# A nanobody against a tail fiber protein

The binder covers a surface of the tail fiber protein made mostly of beta strands, with exposed backbone, hydrophobic side chains and a few charged groups, bordered by loops. The structures and outcomes described here are all computed, and none has been tested in the laboratory.

Target sequence: MAEYGISTWDANGKYNNYGIKPSVVVGMFSLSTGQVSGSYTFNVPSGYKLSYAISLDEGSSAGDRRKITISGNKITISNAGSSIGADIWPTTKCDVVVFLETA

Starting nanobody: DVQLVESGGGLVQPGGSLRLSCAASGFTFSDYNMGWFRQAPGKEREFIGAISRGGRIAFYAVSEWGRFTISRDNSKNTLYLQMNSLRPEDTAVYYCAANRSPSLILEEYYTYWGQGTLVTVSS

Numbering runs sequentially along each chain and follows no antibody scheme. The binder's second antigen-binding loop, CDR2, and the adjoining framework form backbone hydrogen bonds with target Gly5, Ser7 and Trp9. CDR2 also surrounds target Asp95, while CDR3 reaches target Met28. Each candidate modifies the running best, initially the starting nanobody.

## CDR2 and its neighbours

Binder Ala58 pairs its backbone with target Ser7 and rests against Trp9, while binder Leu104 touches target Met28. How do A58L and L104I together affect complex formation?

Prediction: It is strongly disfavoured. No reliable bound arrangement emerges, so the contacts cannot show which change is responsible.

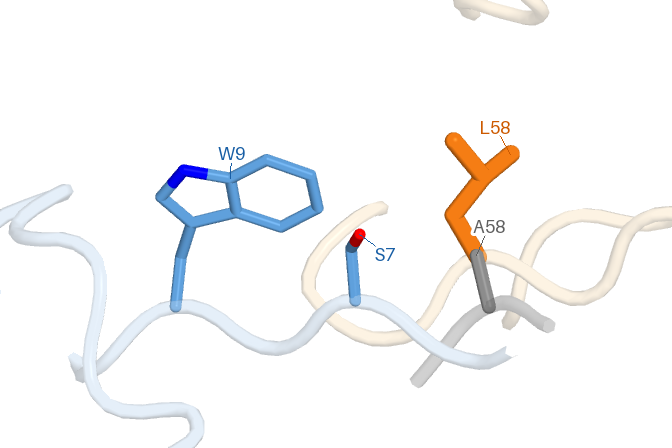
A58L beside target Ser7 and Trp9, with the old side chain gray, the new one orange and target residues blue. Throughout, dashed lines are the polar contacts of just the one model drawn; only those that persist from model to model count as bonds in the text.

Binder Asn33 grazes target Met28, and the backbone of binder Gly54 hydrogen-bonds to target Asp95. Say we introduce N33Y and G54S: gain, loss or no real change in binding?

Prediction: A large loss is expected. The binder cannot be placed with confidence, and the two effects cannot be separated.

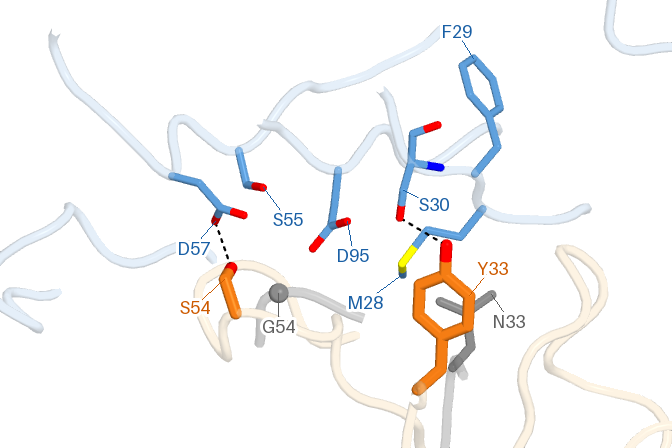
N33Y and G54S among target Met28, Phe29, Ser30 and Asp95.

G54H alone replaces that same glycine beside target Asp95. Is this variant a stronger or weaker binder than the running best?

Prediction: Much stronger as modelled, and it becomes the running best. His54 keeps the backbone bond, lies against target Lys93, Cys94 and Asp95, and hydrogen-bonds to the backbone of Leu31. The ring probably fills space that glycine leaves empty.

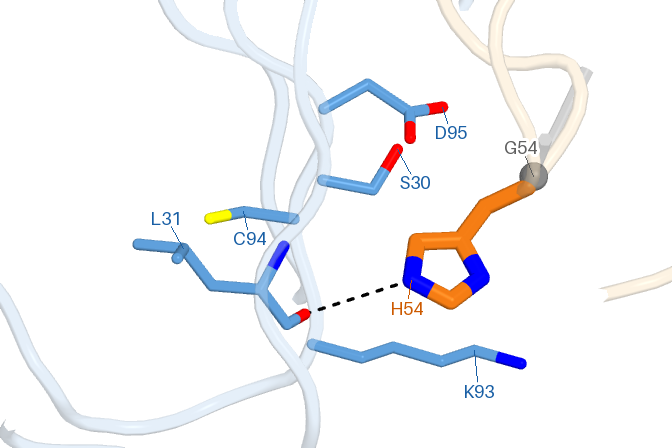
G54H with target Leu31, Lys93, Cys94 and Asp95.

What does A58H, at the alanine next to target Ser7 and Trp9, do to complex formation?

Prediction: It is heavily disfavoured, with no dependable placement. A ring may be too bulky where the two backbones pair.

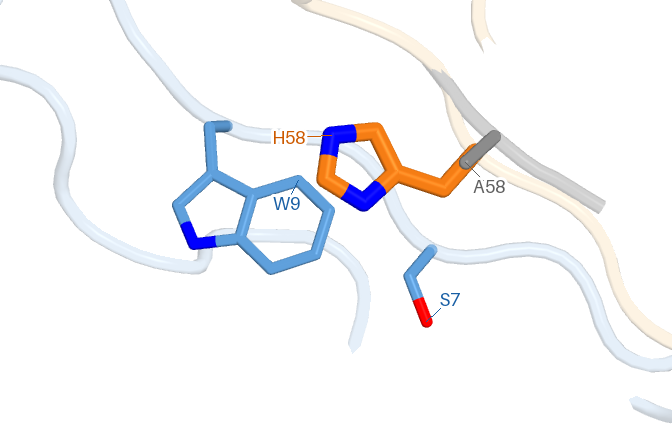
A58H next to target Ser7 and Trp9.

Binder Arg53 leans on target Ser30. Does R53H bring a gain, a loss or no real change?

Prediction: A large loss. His53 still touches Ser30, although binder Ile57 loses contact with target Ile54. These small differences do not readily explain the drop.

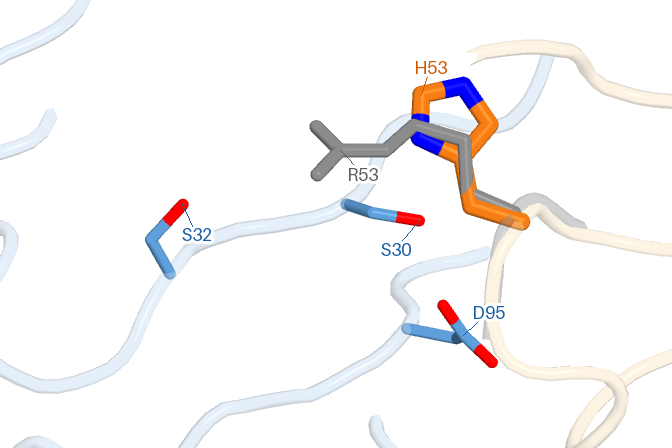
R53H near target Ser30, Ser32 and Asp95.

Binder His54 meets target Leu31 and Lys93 through Asp95; binder Pro102 bonds to the backbone of target Met28 and touches Phe42. Is a candidate with H54G and P102G stronger or weaker?

Prediction: Far weaker by computation, with no settled binding mode. This undoes the helpful histidine, and losing proline may also loosen CDR3.

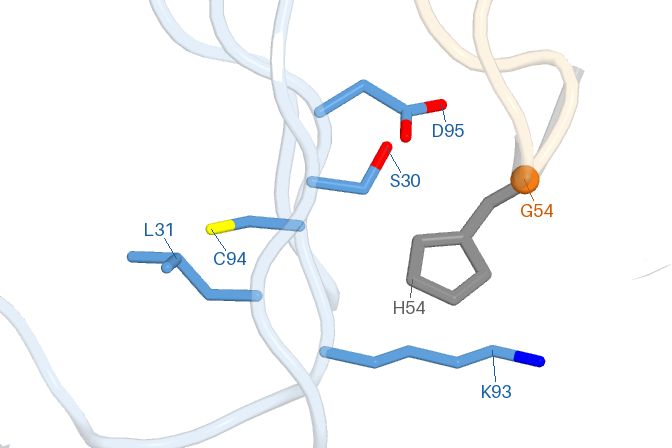
H54G laid onto the earlier design's pose, with target Leu31, Lys93, Cys94 and Asp95.

Binder Ala58 adjoins target Ser7 and Trp9, and binder Ile105 touches target Tyr4. How does complex formation respond to A58D with I105L?

Prediction: It is strongly disfavoured, and the binder's position is uncertain. Burying a charge beside paired backbones could be costly, though I105L may contribute.

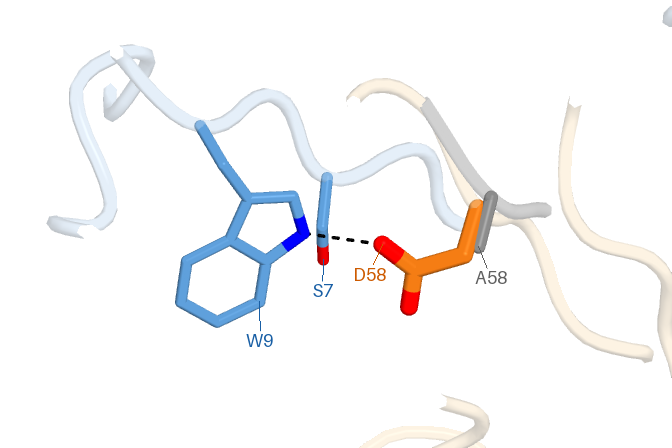
A58D alongside target Ser7 and Trp9.

Suppose H54S replaces the ring that contacts target Leu31 and Lys93 through Asp95. Gain, loss or no real change?

Prediction: A large loss. Ser54 hydrogen-bonds to target Asp95, but the ring's contacts vanish, as do the backbone bonds from binder Gly55 and Arg56 to that aspartate. A hydroxyl apparently cannot replace the ring and may disturb the turn.

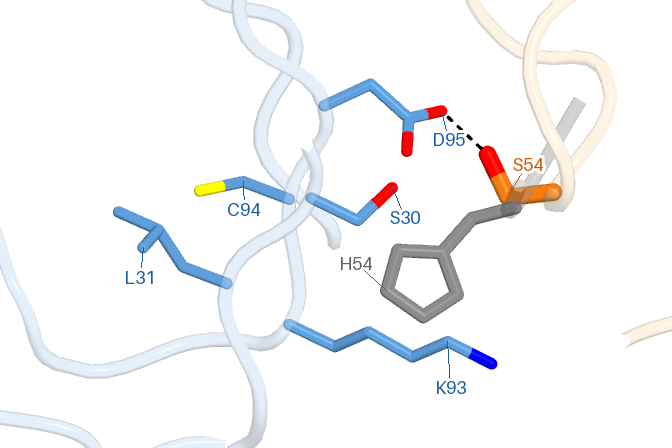
H54S with target Leu31, Lys93, Cys94 and Asp95.

Binder Ile51 only brushes target Met28, whereas binder Phe59 nestles among target Tyr4, Ile6, Val25 and Met28. Do I51V and F59Q make a stronger or weaker binder?

Prediction: A much weaker one is expected, and no trustworthy complex emerges. A polar amide may suit this hydrophobic patch poorly, but its effect is not isolated.

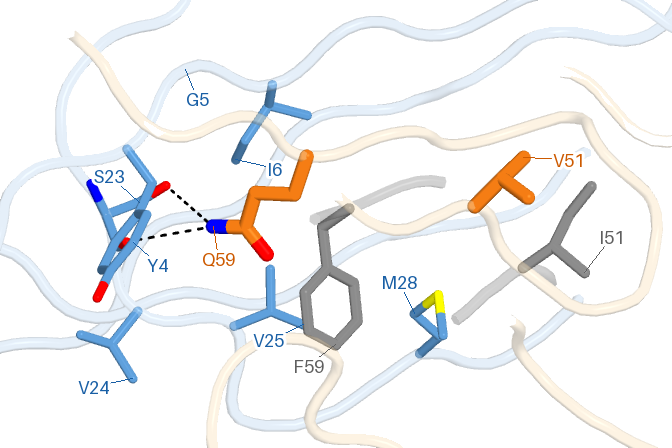
F59Q and I51V near target Tyr4, Ile6, Val25 and Met28.

## CDR3 and the turn around target Asp95

Binder Leu104 touches target Met28, while binder Tyr109 has no lasting target contact. What do L104T and Y109Q do to complex formation?

Prediction: It is favoured, and both changes join His54 in the running best. Thr104 only skims target Val26 and Gly27, and Gln109 makes no consistent contact, so the contacts leave the gain unexplained.

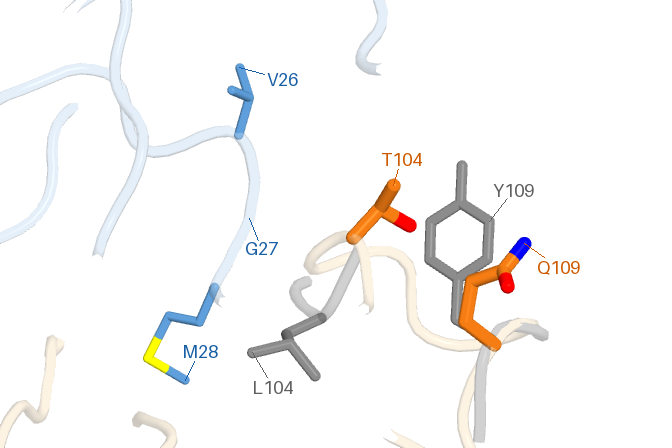
L104T and Y109Q with target Val26, Gly27 and Met28.

Binder Gly55 bonds through its backbone to target Asp95, and binder Asn99 has no regular partner on the target. With G55E and N99T, is there a gain, a loss or no real change?

Prediction: No real change, and the pair is not kept. Glu55 preserves the bond, plausibly because it needs only backbone, and Thr99 finds no regular partner either.

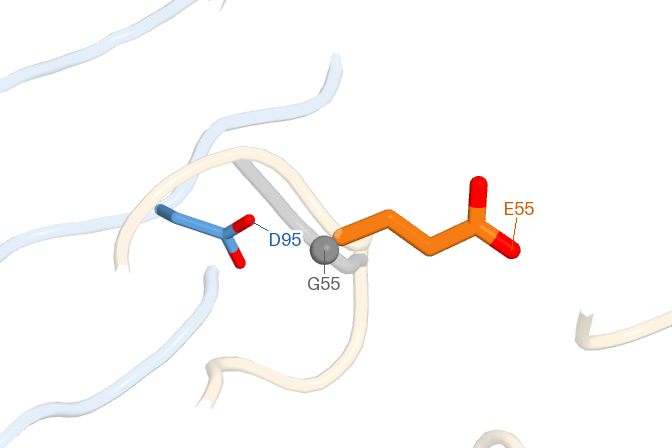
G55E beside target Asp95.

A58T puts a branched side chain beside target Ser7 and Trp9. Is this candidate stronger or weaker than the running best?

Prediction: Much weaker as modelled. Thr58 keeps the Ser7 bond but loses Trp9, while binder Trp65 and Pro102 lose target Ile6 and Tyr40, respectively. Even modest bulk here seems to shift the fit.

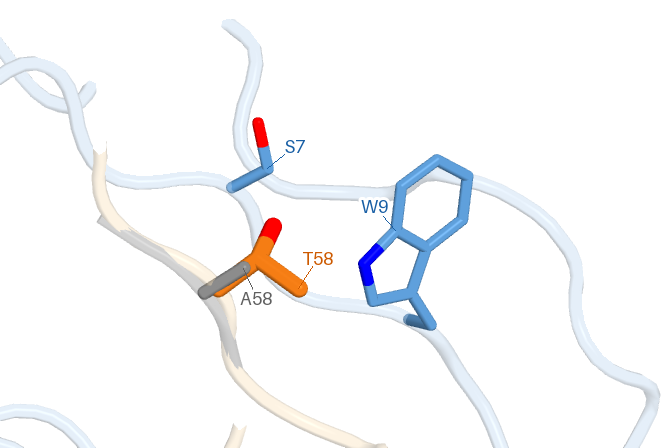
A58T with target Ser7 and Trp9.

Binder His54 lies against target Lys93 through Asp95, and binder Ile105 against target Tyr4. How do H54S and I105F affect complex formation?

Prediction: It is strongly disfavoured. Ser54 bonds to target Asp95, but binder Gly55 and Arg56 again lose their backbone bonds to it. Phe105 trades target Tyr4 for Val25. Serine, already damaging alone, is the likely cause.

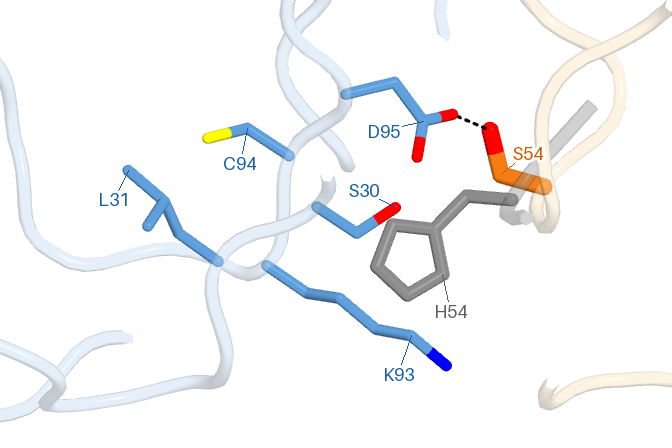
H54S near target Ser30, Lys93, Cys94 and Asp95.

## The hydrophobic strands around target Met28

Binder Asn33 now rests on target Met28, and binder Phe59 covers target Tyr4, Ile6, Val25 and Met28. Say we make N33I and F59N: gain, loss or no real change?

Prediction: A large loss. Ile33 retains Met28, but Asn59 reaches only Val25, and binder Gly55 and Trp65 lose hydrogen bonds to the target. An amide in the hydrophobic patch is again a suspect, though N33I may share the blame.

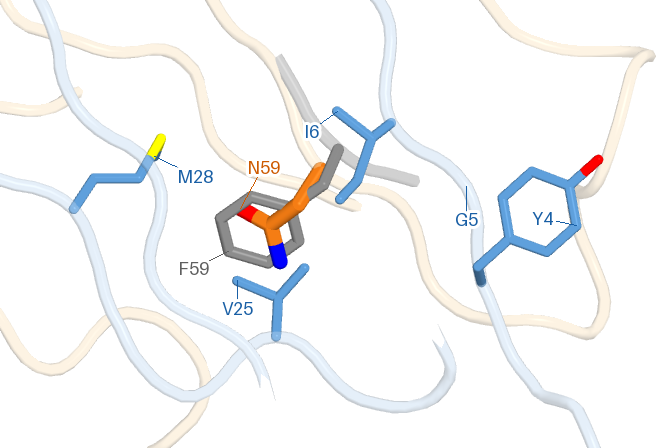
F59N among target Tyr4, Ile6, Val25 and Met28.

Binder Ser103 pairs its backbone with target Met28, and binder Ile105 touches target Tyr4. Is the variant with S103G and I105F stronger or weaker?

Prediction: Neither; it is computed to be on par, so the running best stands. Gly103 loses the bond and lightly brushes target Val26 and Gly27, while Phe105 contacts target Tyr4 and Val26. Both changes may be tolerated, or they may offset each other.

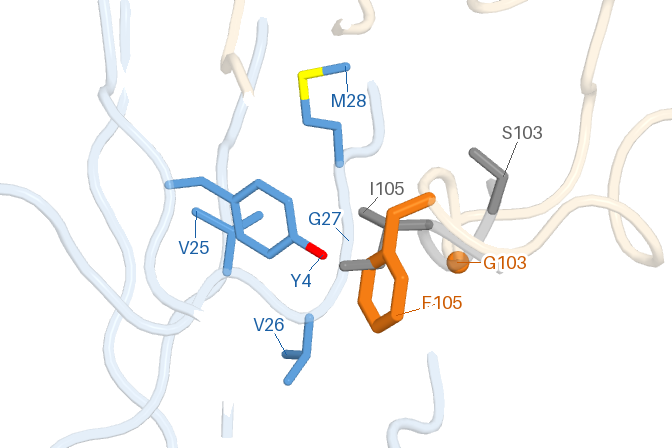
I105F and S103G with target Tyr4, Val26, Gly27 and Met28.

Binder Ile57 sits among target Thr8, Ile54, Ser55 and Asp95 through Val97. What does I57Y mean for complex formation?

Prediction: It is sharply disfavoured, with no reliable bound structure. Tyrosine is probably too large for this enclosed site.

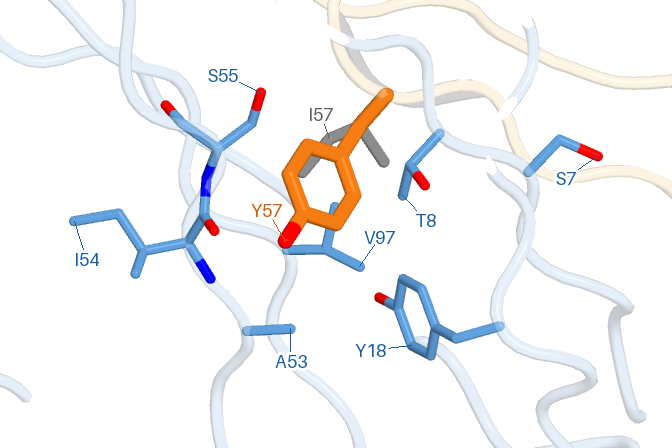
I57Y among target Thr8, Ile54, Ser55 and Val97.

I57V trims the side chain in that same site, and F59A removes the ring from target Tyr4, Ile6, Val25 and Met28. Gain, loss or no real change?

Prediction: No real change, and neither is carried forward. Val57 touches target Thr8, Met28, Asp95 and Val97, while Ala59 keeps only Val25. New hydrogen bonds from binder Asn33 and Thr104 to the target backbone may compensate. The ring appears dispensable here, suggesting that lost bulk alone does not explain the amide candidates.

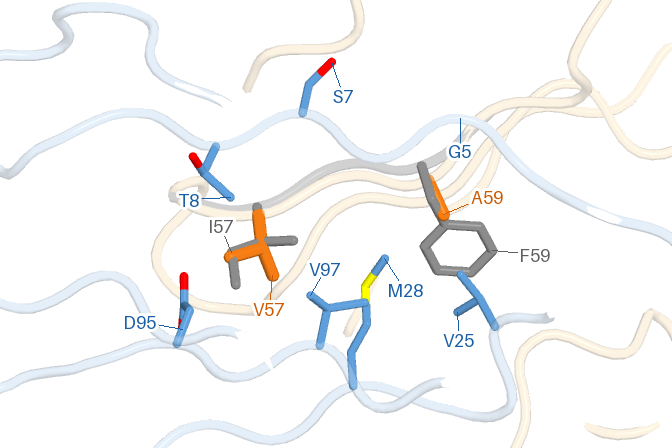
I57V and F59A with target Thr8, Val25, Met28 and Val97.

Binder Ile57 occupies the site by target Thr8 and Val97, and binder Ala58 meets target Ser7 and Trp9. Do I57Y and A58Y give a stronger or weaker binder?

Prediction: Far weaker binding is expected, and no clear placement results. Crowding is plausible, since I57Y alone and other enlargements of Ala58 also fare badly.

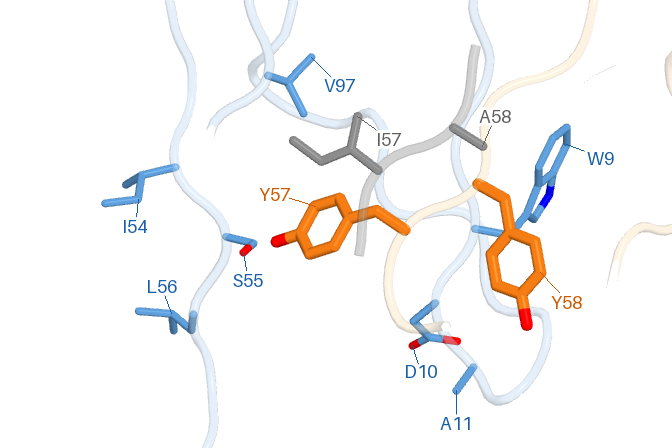
I57Y and A58Y near target Trp9, Ile54, Ser55 and Val97.

Binder Asn99 makes no persistent target contact, while binder Ser103 shares a backbone bond with target Met28. How do N99T and S103R affect complex formation?

Prediction: It is favoured, and both changes are kept. Arg103 gives up that bond and lies against target Phe42, while Thr99 still lacks a steady partner. Binder Asn33, Arg53 and His54 gain hydrogen bonds to target Met28, Ser30 and Leu31, respectively. Arginine's flat, charged end often suits aromatic rings, but neither change is tested alone.

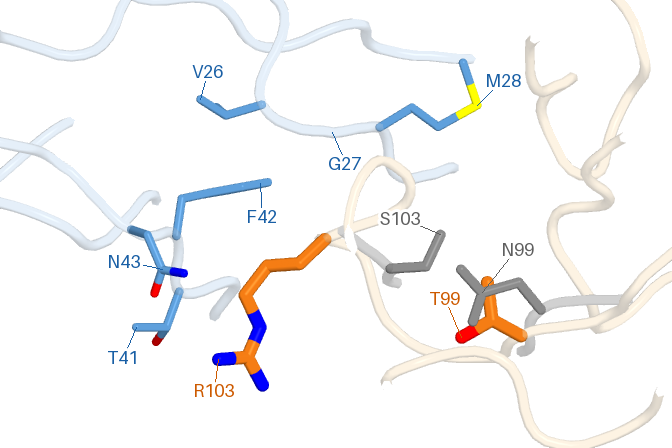
S103R and N99T with target Met28, Thr41, Phe42 and Asn43.

## The whole interface

The best design overall carries G54H, N99T, S103R, L104T and Y109Q. It is predicted to be far better than the start, with a confidently modelled interface.

Final sequence: DVQLVESGGGLVQPGGSLRLSCAASGFTFSDYNMGWFRQAPGKEREFIGAISRHGRIAFYAVSEWGRFTISRDNSKNTLYLQMNSLRPEDTAVYYCAATRSPRTILEEQYTYWGQGTLVTVSS

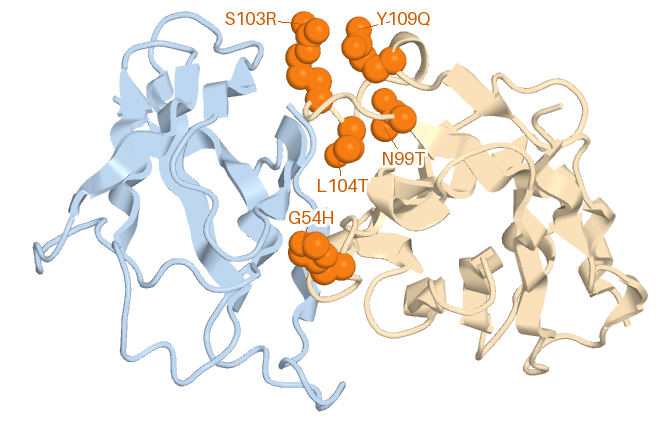
The final complex, with the target pale blue, the binder pale orange and side chains that differ from the start as orange spheres.

The predictions favour a binder anchored by positions 52 to 60, pairing its backbone with target Gly5, Ser7 and Trp9 and surrounding target Asp95 with hydrogen bonds. Within that stretch, they prefer arginine to histidine at 53, histidine at 54, a compact aliphatic side chain at 57 and alanine at 58. Binder position 59 appears to suit nonpolar residues: phenylalanine, or alanine when paired with Val57.

CDR3 seems more adaptable. The favoured version keeps Pro102 against target Met28, Tyr40 and Phe42 and adds Arg103 and Thr104, each supported only as part of a pair. The predictions argue against glycine or serine at binder position 54, tyrosine at 57, larger residues at 58 and, less certainly, polar amides at 59.